Designing an antibody against an acyl carrier-related protein

The target was a peptide maturation system acyl carrier-related protein, or possibly one domain of it. The site lay mostly on helices, with a few adjoining loop residues, and it mixed acidic and basic side chains with exposed tyrosines. Every structure and binding effect here came from computation, with nothing measured in an experiment.

The target sequence was: MVNTEVMNKLDIYTVLVNIFEKRSKINFDENCYLKNENLFESKIMMPARELVLTLYDIEDYFSISIPEDVILSGRFNSFNNIYDIVKKLENSINFN

The starting antibody Fv was: VH: QVQLQESGPGLVKPSQTLSLTCSFSGFSLSITRLRVGWIRQPSGKGLEWLAYINSDDDKNYNPSLKSRLTISKDTSKNQVSLKITSVTAADTAVYFCARNQRVSFDYWGQGTLVTVSS VL: DIQMTQSTSSLSASVGDRVTITCRASQRILYDLAWYQQKPGKAVKLLIYYASYLQSGVPSRFSGSGSGTDYTLTISSLQQEDFATYFCQQHYLDTVTFGQGTKLEIK

Folding the sequences together gives this model.
């Protein structure tokens, strides 16, 4: 039997893994020990421009705007922190 | 409602610069995830992306045409402009502007025909 | 540079048929793919974004699927108004390329 079903919407985790793979060349699902590491520092060393583009991709995919104070607080700095930020903002949009 | 409208010269002579303006309404370039871009289509041919720009002046160009393209915006007028230098007959096409988000162009103008002819 | 190939340039079908249009990317694009409909004299219309998400206002007979390099647009029951040319488009990273288009002709 040939499966012709429409593909379901991807979850937040999978989307972030994909965005980071294309922007950083790191698959964080395959390299889970890096999920709490600072994206700018020694183990990852992500260029600042690529993190800005990652921010754009995230805002675009989820149709959200990440508040400037969240970015300025330094929390936009690891895979897991970014996952938590997106999850909280998605919950706020879906509640409304 | 989101609307975009292209304006252009209709006819341009070879070697001149083609200038296009997109005027849009129902949104503004005030958030970075939105972009406005240009796509062209020669008669009976496919679609070719040219460039897009966002609210932070982040610009991307088709690499094969980049040396001839300049995209710019005027946020106060809700306008985005494209210039193509040194035009040839190969630049004859219908030119569309469109809004970009979610890796797609969700609203398009009707297009404006530009003919490059002596 | 990512090339998008639509292997069929034209196809004919009858009202009520199930139609599948295919698109292949020259490398993996991780669902960064859209489908468009173009009719003569009309604005280009977005149908599908992120490979499978239906754009608001598009009839549910349209669906998208695929992964990696291979993507499809399906019309589950073809209607008279579906006569058009269909383009796929990738937006992986920062550049955009379109497939060459598939013209759908109604018998």
């Amino acid at each position: 039997m040939v499966n012709t079903e429409v593909m379901n919407k991807l979850d937040i985790y999978t989307v972030l893994v994909n965005i980071f793979e294309k922007r950083s060349k790191i698959n964080f699902d395959e390299n889970c020990y890096l999920k709490n590491e600072n994206l700018f520092e020694s183990k990852i060393m992500m260029p600042a421009r690529e993190l800005v583009l990652t921010l754009y991709d995230i805002e675009d995919y989820f149709s959200i705007s990440i508040p400037e104070d969240v970015i300025l607080s330094g929390r936009f700095n690891s895979f897991n922190n970014i996952y938590d930020i997106v999850k909280k903002l998605e919950n706020s949009i879906n509640f409304n | 409602q989101v609307q975009l409208q292209e304006s252009g010269p209709g006819l341009v002579k070879p070697s001149q610069t083609l200038s296009l303006t997109c005027s849009f309404s129902g949104f503004s370039l005030s958030i970075t995830r939105l972009r406005v871009g240009w796509i062209r289509q020669p008669s009976g041919k496919g679609l070719e992306w040219l460039a897009y720009i966002n609210s932070d002046d982040d610009k991307n160009y088709n690499p094969s045409l980049k040396s001839r393209l300049t995209i710019s915006k005027d946020t106060s007028k809700n306008q985005v402009s494209l210039k193509i230098t040194s035009v040839t007959a190969a630049d004859t096409a219908v030119y569309f502007c469109a809004r970009n988000q979610r890796v797609s162009f969700d609203y398009w103008g009707q297009g404006t025909l530009v003919t490059v002819s002596s | 540079d990512i090339q998008m190939t639509q292997s069929t340039s034209s196809l004919s079908a009858s009202v009520g048929d199930r139609v599948t249009i295919t698109c292949r990317a020259s490398q993996r694009i991780l669902y960064d793919l859209a489908w468009y409909q173009q009719k003569p004299g009309k604005a280009v219309k977005l149908l599908i974004y992120y490979a499978s998400y239906l754009q608001s206002g598009v009839p549910s007979r349209f669906s998208g699927s695929g992964s990696g390099t291979d993507y499809t647009l399906t019309i589950s029951s073809l209607q008279q108004e579906d006569f058009a040319t269909y383009f796929c488009q990738q937006h992986y990273l920062d550049t955009v390329t379109f497939g060459q288009g598939t013209k759908l002709e109604i018998k």

Residues were numbered sequentially along each chain, without an antibody numbering scheme. At the start, the heavy chain faced the target from around Y56 to S63, while the light chain reached target L10, N18, K22, R23 and Y61. Each candidate was built from the current lead and compared with it.

The first candidate carried heavy-chain N54L, replacing a CDR-H2 asparagine that only grazed target Y56. The modelled interface deteriorated, and the starting design stayed in place. The variant could not be positioned reliably, and so faint an original contact did little to explain the loss.

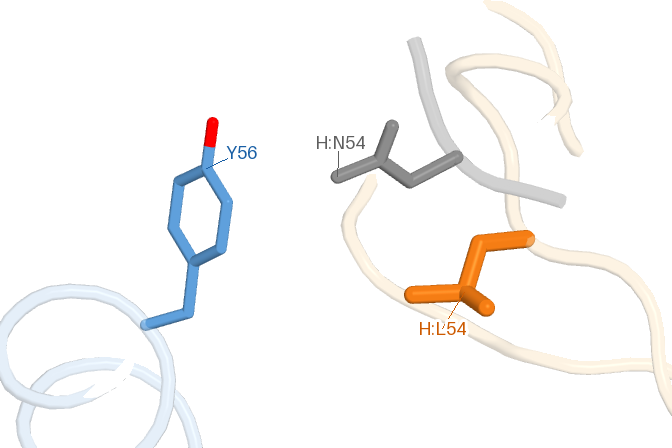
Heavy-chain N54L is shown near target Y56, with the old side chain in gray, the new one in orange and the target in blue. Here and below, any dashes link polar atoms that lie close in one sampled model; the text goes by what most predictions agree on, which may be fewer bonds.

Light-chain D94F replaced a CDR-L3 aspartate that formed a salt bridge with target R23. Predicted binding was greatly reduced. No dependable pose emerged, but a phenyl ring cannot form a salt bridge, so losing the negative charge was a likely cause.

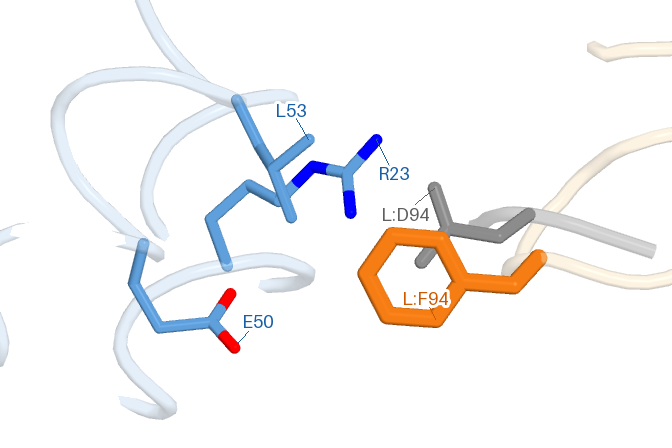
Light-chain D94F is laid onto the earlier design's pose beside target R23, E50 and L53.

Heavy-chain Q101R changed a CDR-H3 glutamine in marginal contact with target D60. The modelled interface improved, and this candidate became the current lead. The arginine hydrogen-bonded to target S63, probably helped by its longer reach. The pose also shifted: heavy-chain R33 gained a salt bridge with target E59 and heavy-chain V103 settled against target Y61, while heavy-chain T32 let go of target Y56 and E59.

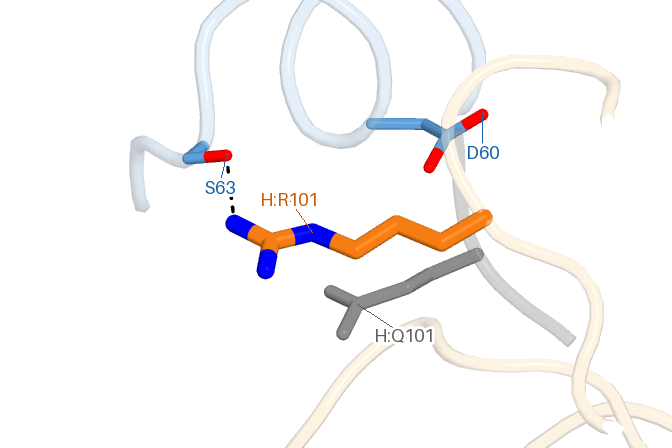
Heavy-chain Q101R is shown with target D60 and S63.

The next candidate combined heavy-chain R101Y with light-chain Y53F. The arginine had bonded to target S63, while the CDR-L2 tyrosine had rested against target N8 and L10 and hydrogen-bonded to the L10 backbone. The pair was far inferior by the score and gave no trustworthy pose. Both edits removed a hydrogen-bonding group from its place, so either could have been responsible.

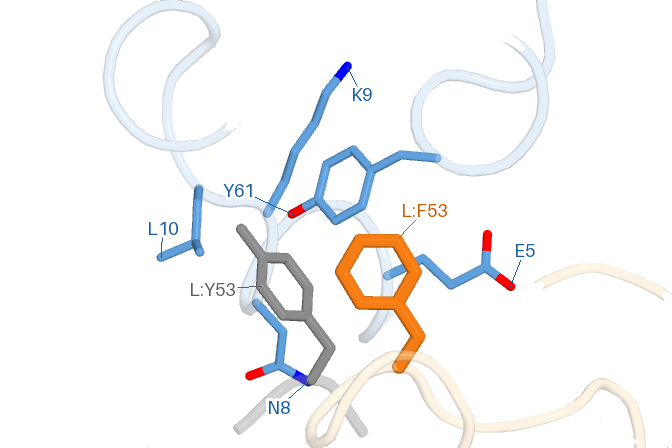
Light-chain Y53F is shown with target E5, N8, K9, L10 and Y61.

Light-chain R28H altered a CDR-L1 arginine that only brushed target E21. The modelled interface deteriorated sharply, and the antibody's placement became uncertain. A shorter, mostly neutral histidine may have lost an attraction to the glutamate, although the contact alone did not account for so large a drop.

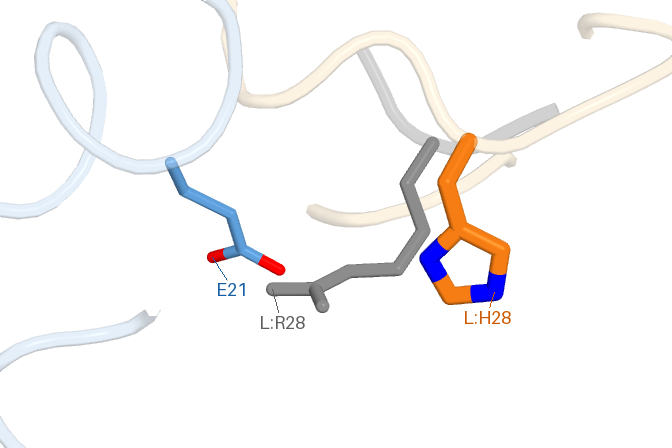
Light-chain R28H is shown beside target E21.

In CDR-L2, light-chain Y50H replaced a tyrosine lying against target Y61. Predicted binding was strongly reduced, with no reliable structure to inspect. The smaller, more polar histidine ring plausibly made a poor substitute in this contact between aromatic side chains.

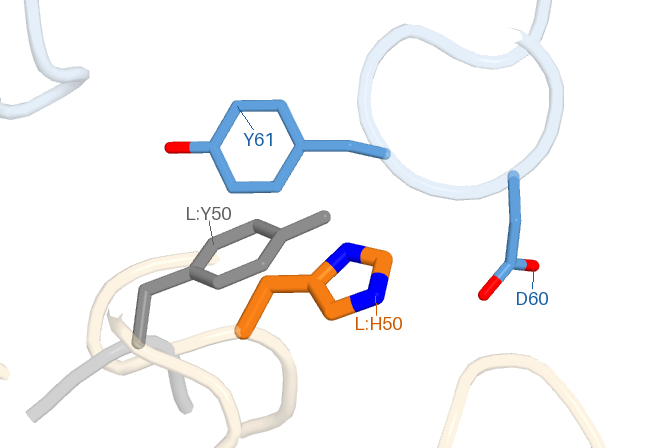
Light-chain Y50H appears with target D60 and Y61.

Heavy-chain V103I added one carbon to a CDR-H3 valine that also leaned on target Y61. This candidate was inferior by the score. The isoleucine lost that contact and merely skimmed target D60, suggesting that extra branched, nonpolar bulk was of little use here.

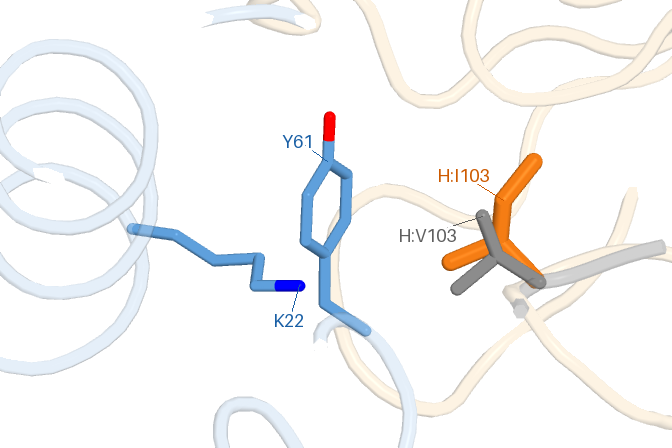
Heavy-chain V103I is drawn with target K22 and Y61.

Light-chain S52A and Y53F were tried together. The serine had only just reached target M7, whereas the tyrosine had touched target N8 and L10 and bonded to the L10 backbone. The modelled interface deteriorated severely, leaving no convincing pose. Each edit removed a hydroxyl, and the tyrosine's hydrogen bond made its loss the stronger suspect, though the pairing could not prove it.

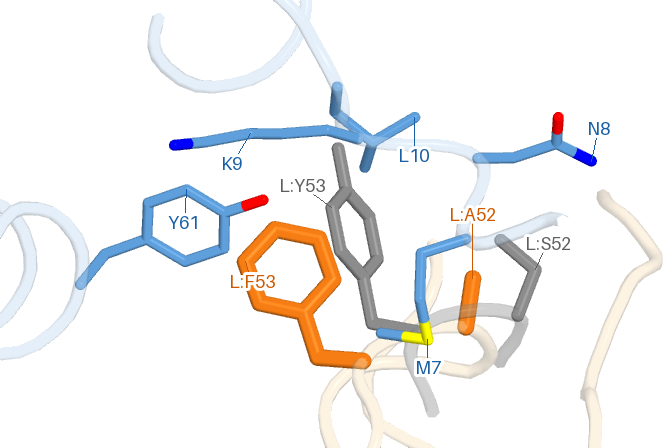
Light-chain Y53F and S52A are shown with target M7, N8, K9, L10 and Y61.

Heavy-chain R102K exchanged one positive CDR-H3 residue for another. The arginine had contacted target Y61, hydrogen-bonded to target S63 and used its own backbone to bond to target D60. Predicted binding was essentially unchanged, and the edit was not kept. In a shifted pose, lysine preserved both bonds and added bonds to the backbone of target D60 and Y61. Contacts elsewhere were both gained and lost, and the changes apparently balanced.

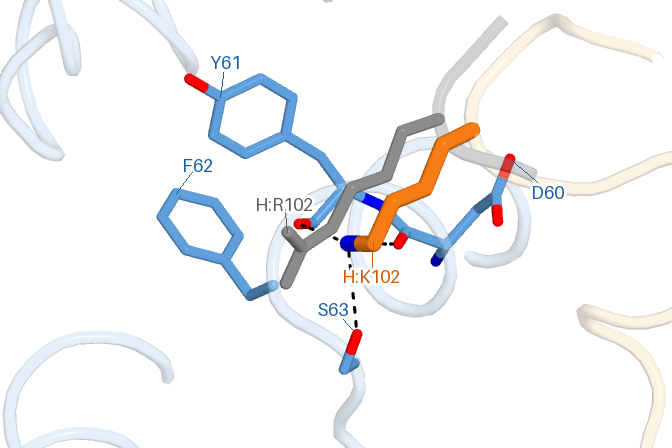
Heavy-chain R102K is shown with target D60, Y61, F62 and S63.

Heavy-chain R33Y replaced a CDR-H1 arginine that lay against target Y56 and E59 and formed a salt bridge with the latter. The candidate was about level by the score, so the current lead stood. The tyrosine rested on target E59, S63 and I64, and the pose moved to bring heavy-chain D56 and D58 against target Y56. This new packing may have offset the lost salt bridge.

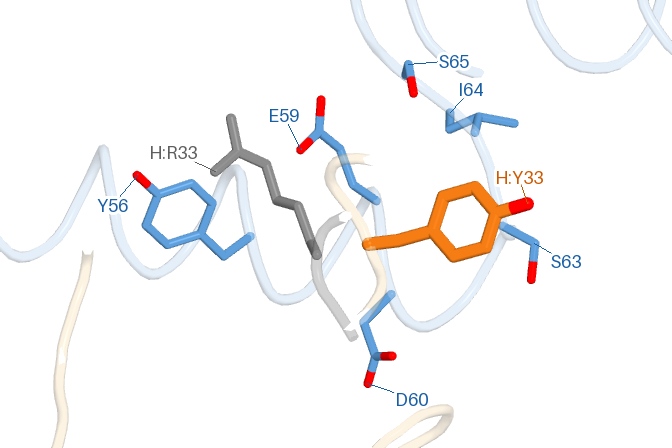
Heavy-chain R33Y appears with target Y56, E59, D60, S63, I64 and S65.

Light-chain Y92N changed a CDR-L3 tyrosine that held target K22 through packing and a hydrogen bond from its own backbone. Predicted binding was much reduced, and the complex could not be modelled with confidence. Asparagine could in principle keep the backbone bond, which pointed to the ring's broad surface as the important loss.

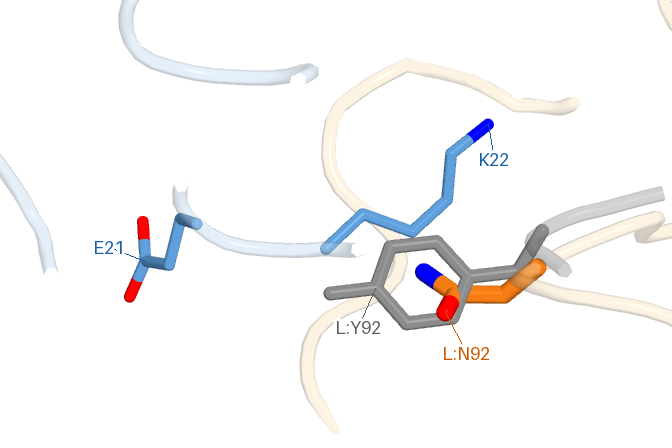
Light-chain Y92N is shown beside target E21 and K22.

Another candidate paired heavy-chain N60H with light-chain Y53F. The asparagine had no consistent target contact, while the tyrosine was the one touching target N8 and bonding to the L10 backbone. The result was far inferior by the score, with no settled pose. Light-chain Y53F was now common to three large losses, which implicated its missing hydroxyl, although none of those candidates isolated the edit.

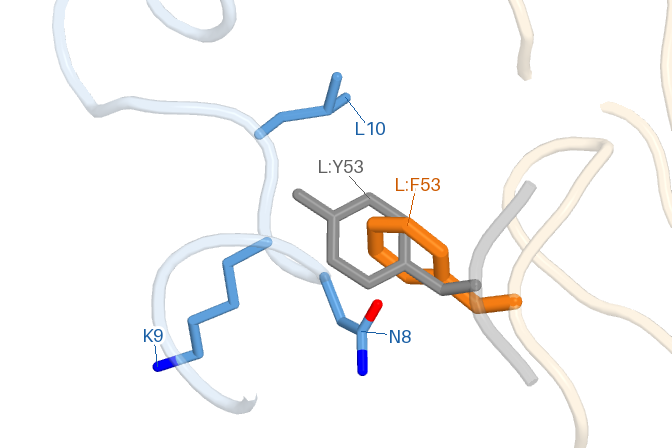
Light-chain Y53F is drawn with target N8, K9 and L10.

Light-chain Y53D put aspartate in place of that same tyrosine beside target N8 and L10. The modelled interface deteriorated greatly, and no reliable placement was found. This single edit showed that the position mattered in its own right. Aspartate probably lacked both the ring for packing and the reach to bond with the target backbone.

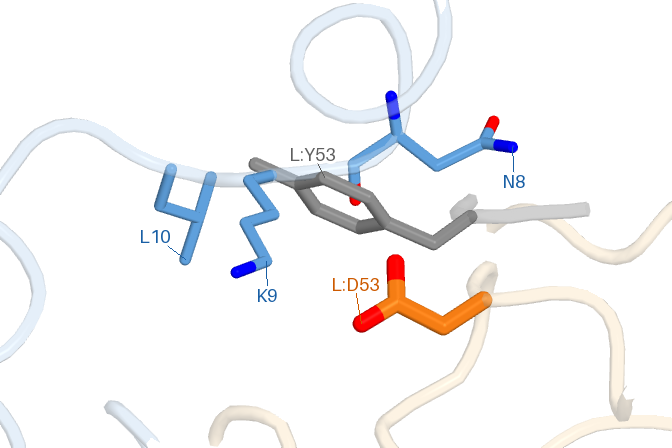
Light-chain Y53D is drawn with target N8, K9 and L10.

Heavy-chain V103K replaced the valine resting on target Y61 with a long, flexible, charged residue. Predicted binding was improved, and the edit joined heavy-chain Q101R in the current lead. The lysine formed a salt bridge with target D57 and bonded through its backbone to target D60, while the shifted pose cost heavy-chain R101 its bond to target S63. The new charge also sat near the positive target residues K22 and R23. Pairing with D57, which neither valine nor isoleucine could do, seemed to outweigh that repulsion.

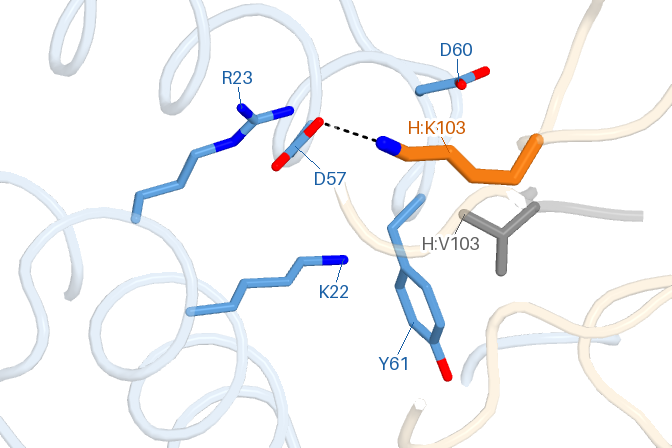
Heavy-chain V103K is shown among target K22, R23, D57, D60 and Y61.

Light-chain R28Y replaced an arginine that by now formed a salt bridge with target E21. The candidate was inferior by the score. Tyrosine made no lasting contact with the target. Together with the histidine result, this suggested that the position needed a long, positive side chain.

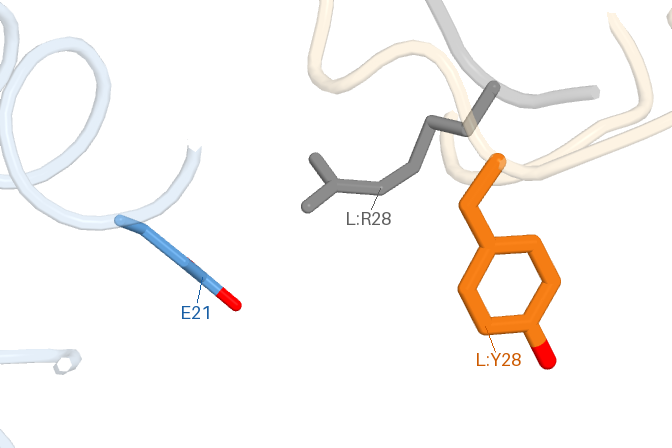
Light-chain R28Y appears beside target E21.

Heavy-chain D56N and light-chain D94E changed two aspartates at once. The first had hydrogen-bonded to target Y56, and the second had formed a salt bridge with target R23 and touched target L53. The modelled interface improved greatly, and both edits entered the current lead. Asparagine kept the hydrogen bond and glutamate kept the salt bridge. As the pose shifted, heavy-chain R102 and K103 came against target Y61 and light-chain L30 met target E21, while heavy-chain T32 and R33 lost some contacts. A longer acid may have let the antibody settle better, or removing a negative charge may have suited the target's acidic stretch. Neither edit was tested alone, so the credit could not be divided.

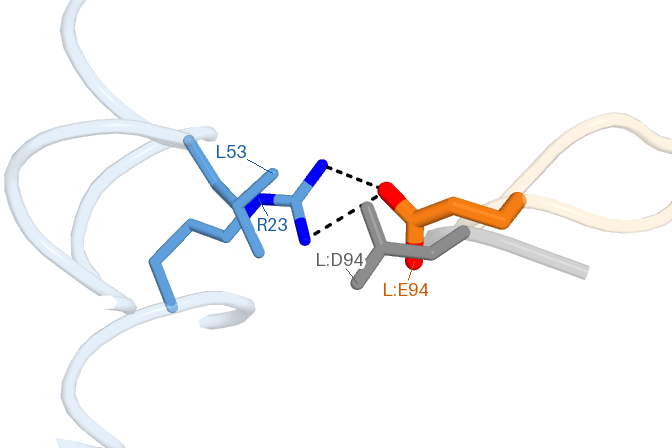
Light-chain D94E is shown with target R23 and L53.

Heavy-chain R101Q restored the starting glutamine where arginine was once again hydrogen-bonded to target S63. Predicted binding was reduced, so arginine stayed. Glutamine made only glancing contact with target D60, and although heavy-chain R102 took over the bond to S63, both it and heavy-chain K103 lost their packing against target Y61. Arginine had now been favored in two backgrounds, perhaps because it helped position the whole loop.

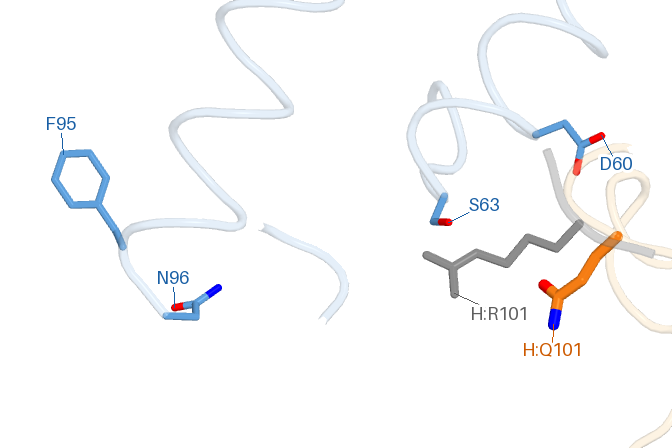
Heavy-chain R101Q is shown with target D60, S63, F95 and N96.

The best design overall carried heavy-chain D56N, Q101R and V103K with light-chain D94E. It was far superior to the start by the score, and its interface was predicted with confidence.

Its sequence was: VH: QVQLQESGPGLVKPSQTLSLTCSFSGFSLSITRLRVGWIRQPSGKGLEWLAYINSNDDKNYNPSLKSRLTISKDTSKNQVSLKITSVTAADTAVYFCARNRRKSFDYWGQGTLVTVSS VL: DIQMTQSTSSLSASVGDRVTITCRASQRILYDLAWYQQKPGKAVKLLIYYASYLQSGVPSRFSGSGSGTDYTLTISSLQQEDFATYFCQQHYLETVTFGQGTKLEIK

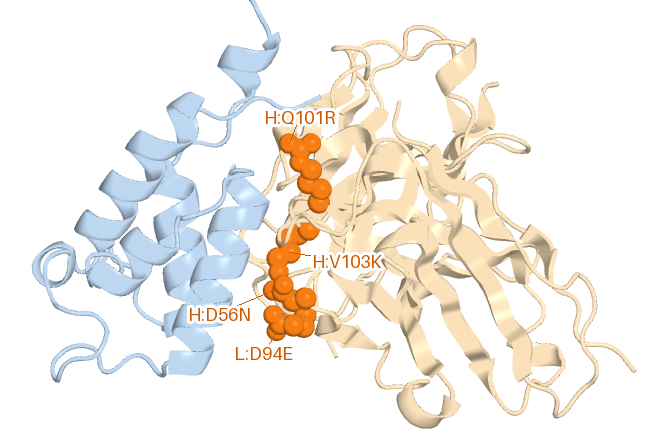
The whole final complex is shown with the target in pale blue, the antibody in pale orange and the side chains that differ from the start as orange spheres.

On the heavy chain, the predictions favored positive side chains facing the target's acidic helix, with K103 pairing with target D57 and R35 with target D60. They also favored arginine at heavy-chain 101 to reach target S63, and the best design kept a hydrogen bond to target Y56 through a neutral asparagine at heavy-chain 56. There was some freedom at heavy-chain 102, which accepted arginine or lysine, and at heavy-chain 33, which accepted arginine or tyrosine.

On the light chain, they favored complementary charges, with R28 opposite target E21, D32 opposite target K22 and an acid at 94, glutamate in the best design, opposite target R23. Light-chain tyrosines supplied much of the packing: Y50 against target Y61, Y53 against target N8 and L10, and Y92 against target K22. The edits to avoid, by these predictions, were those that replaced these tyrosines, removed the charge at light-chain 28 or 94, or put a larger branched hydrophobic side chain at heavy-chain 54 or 103.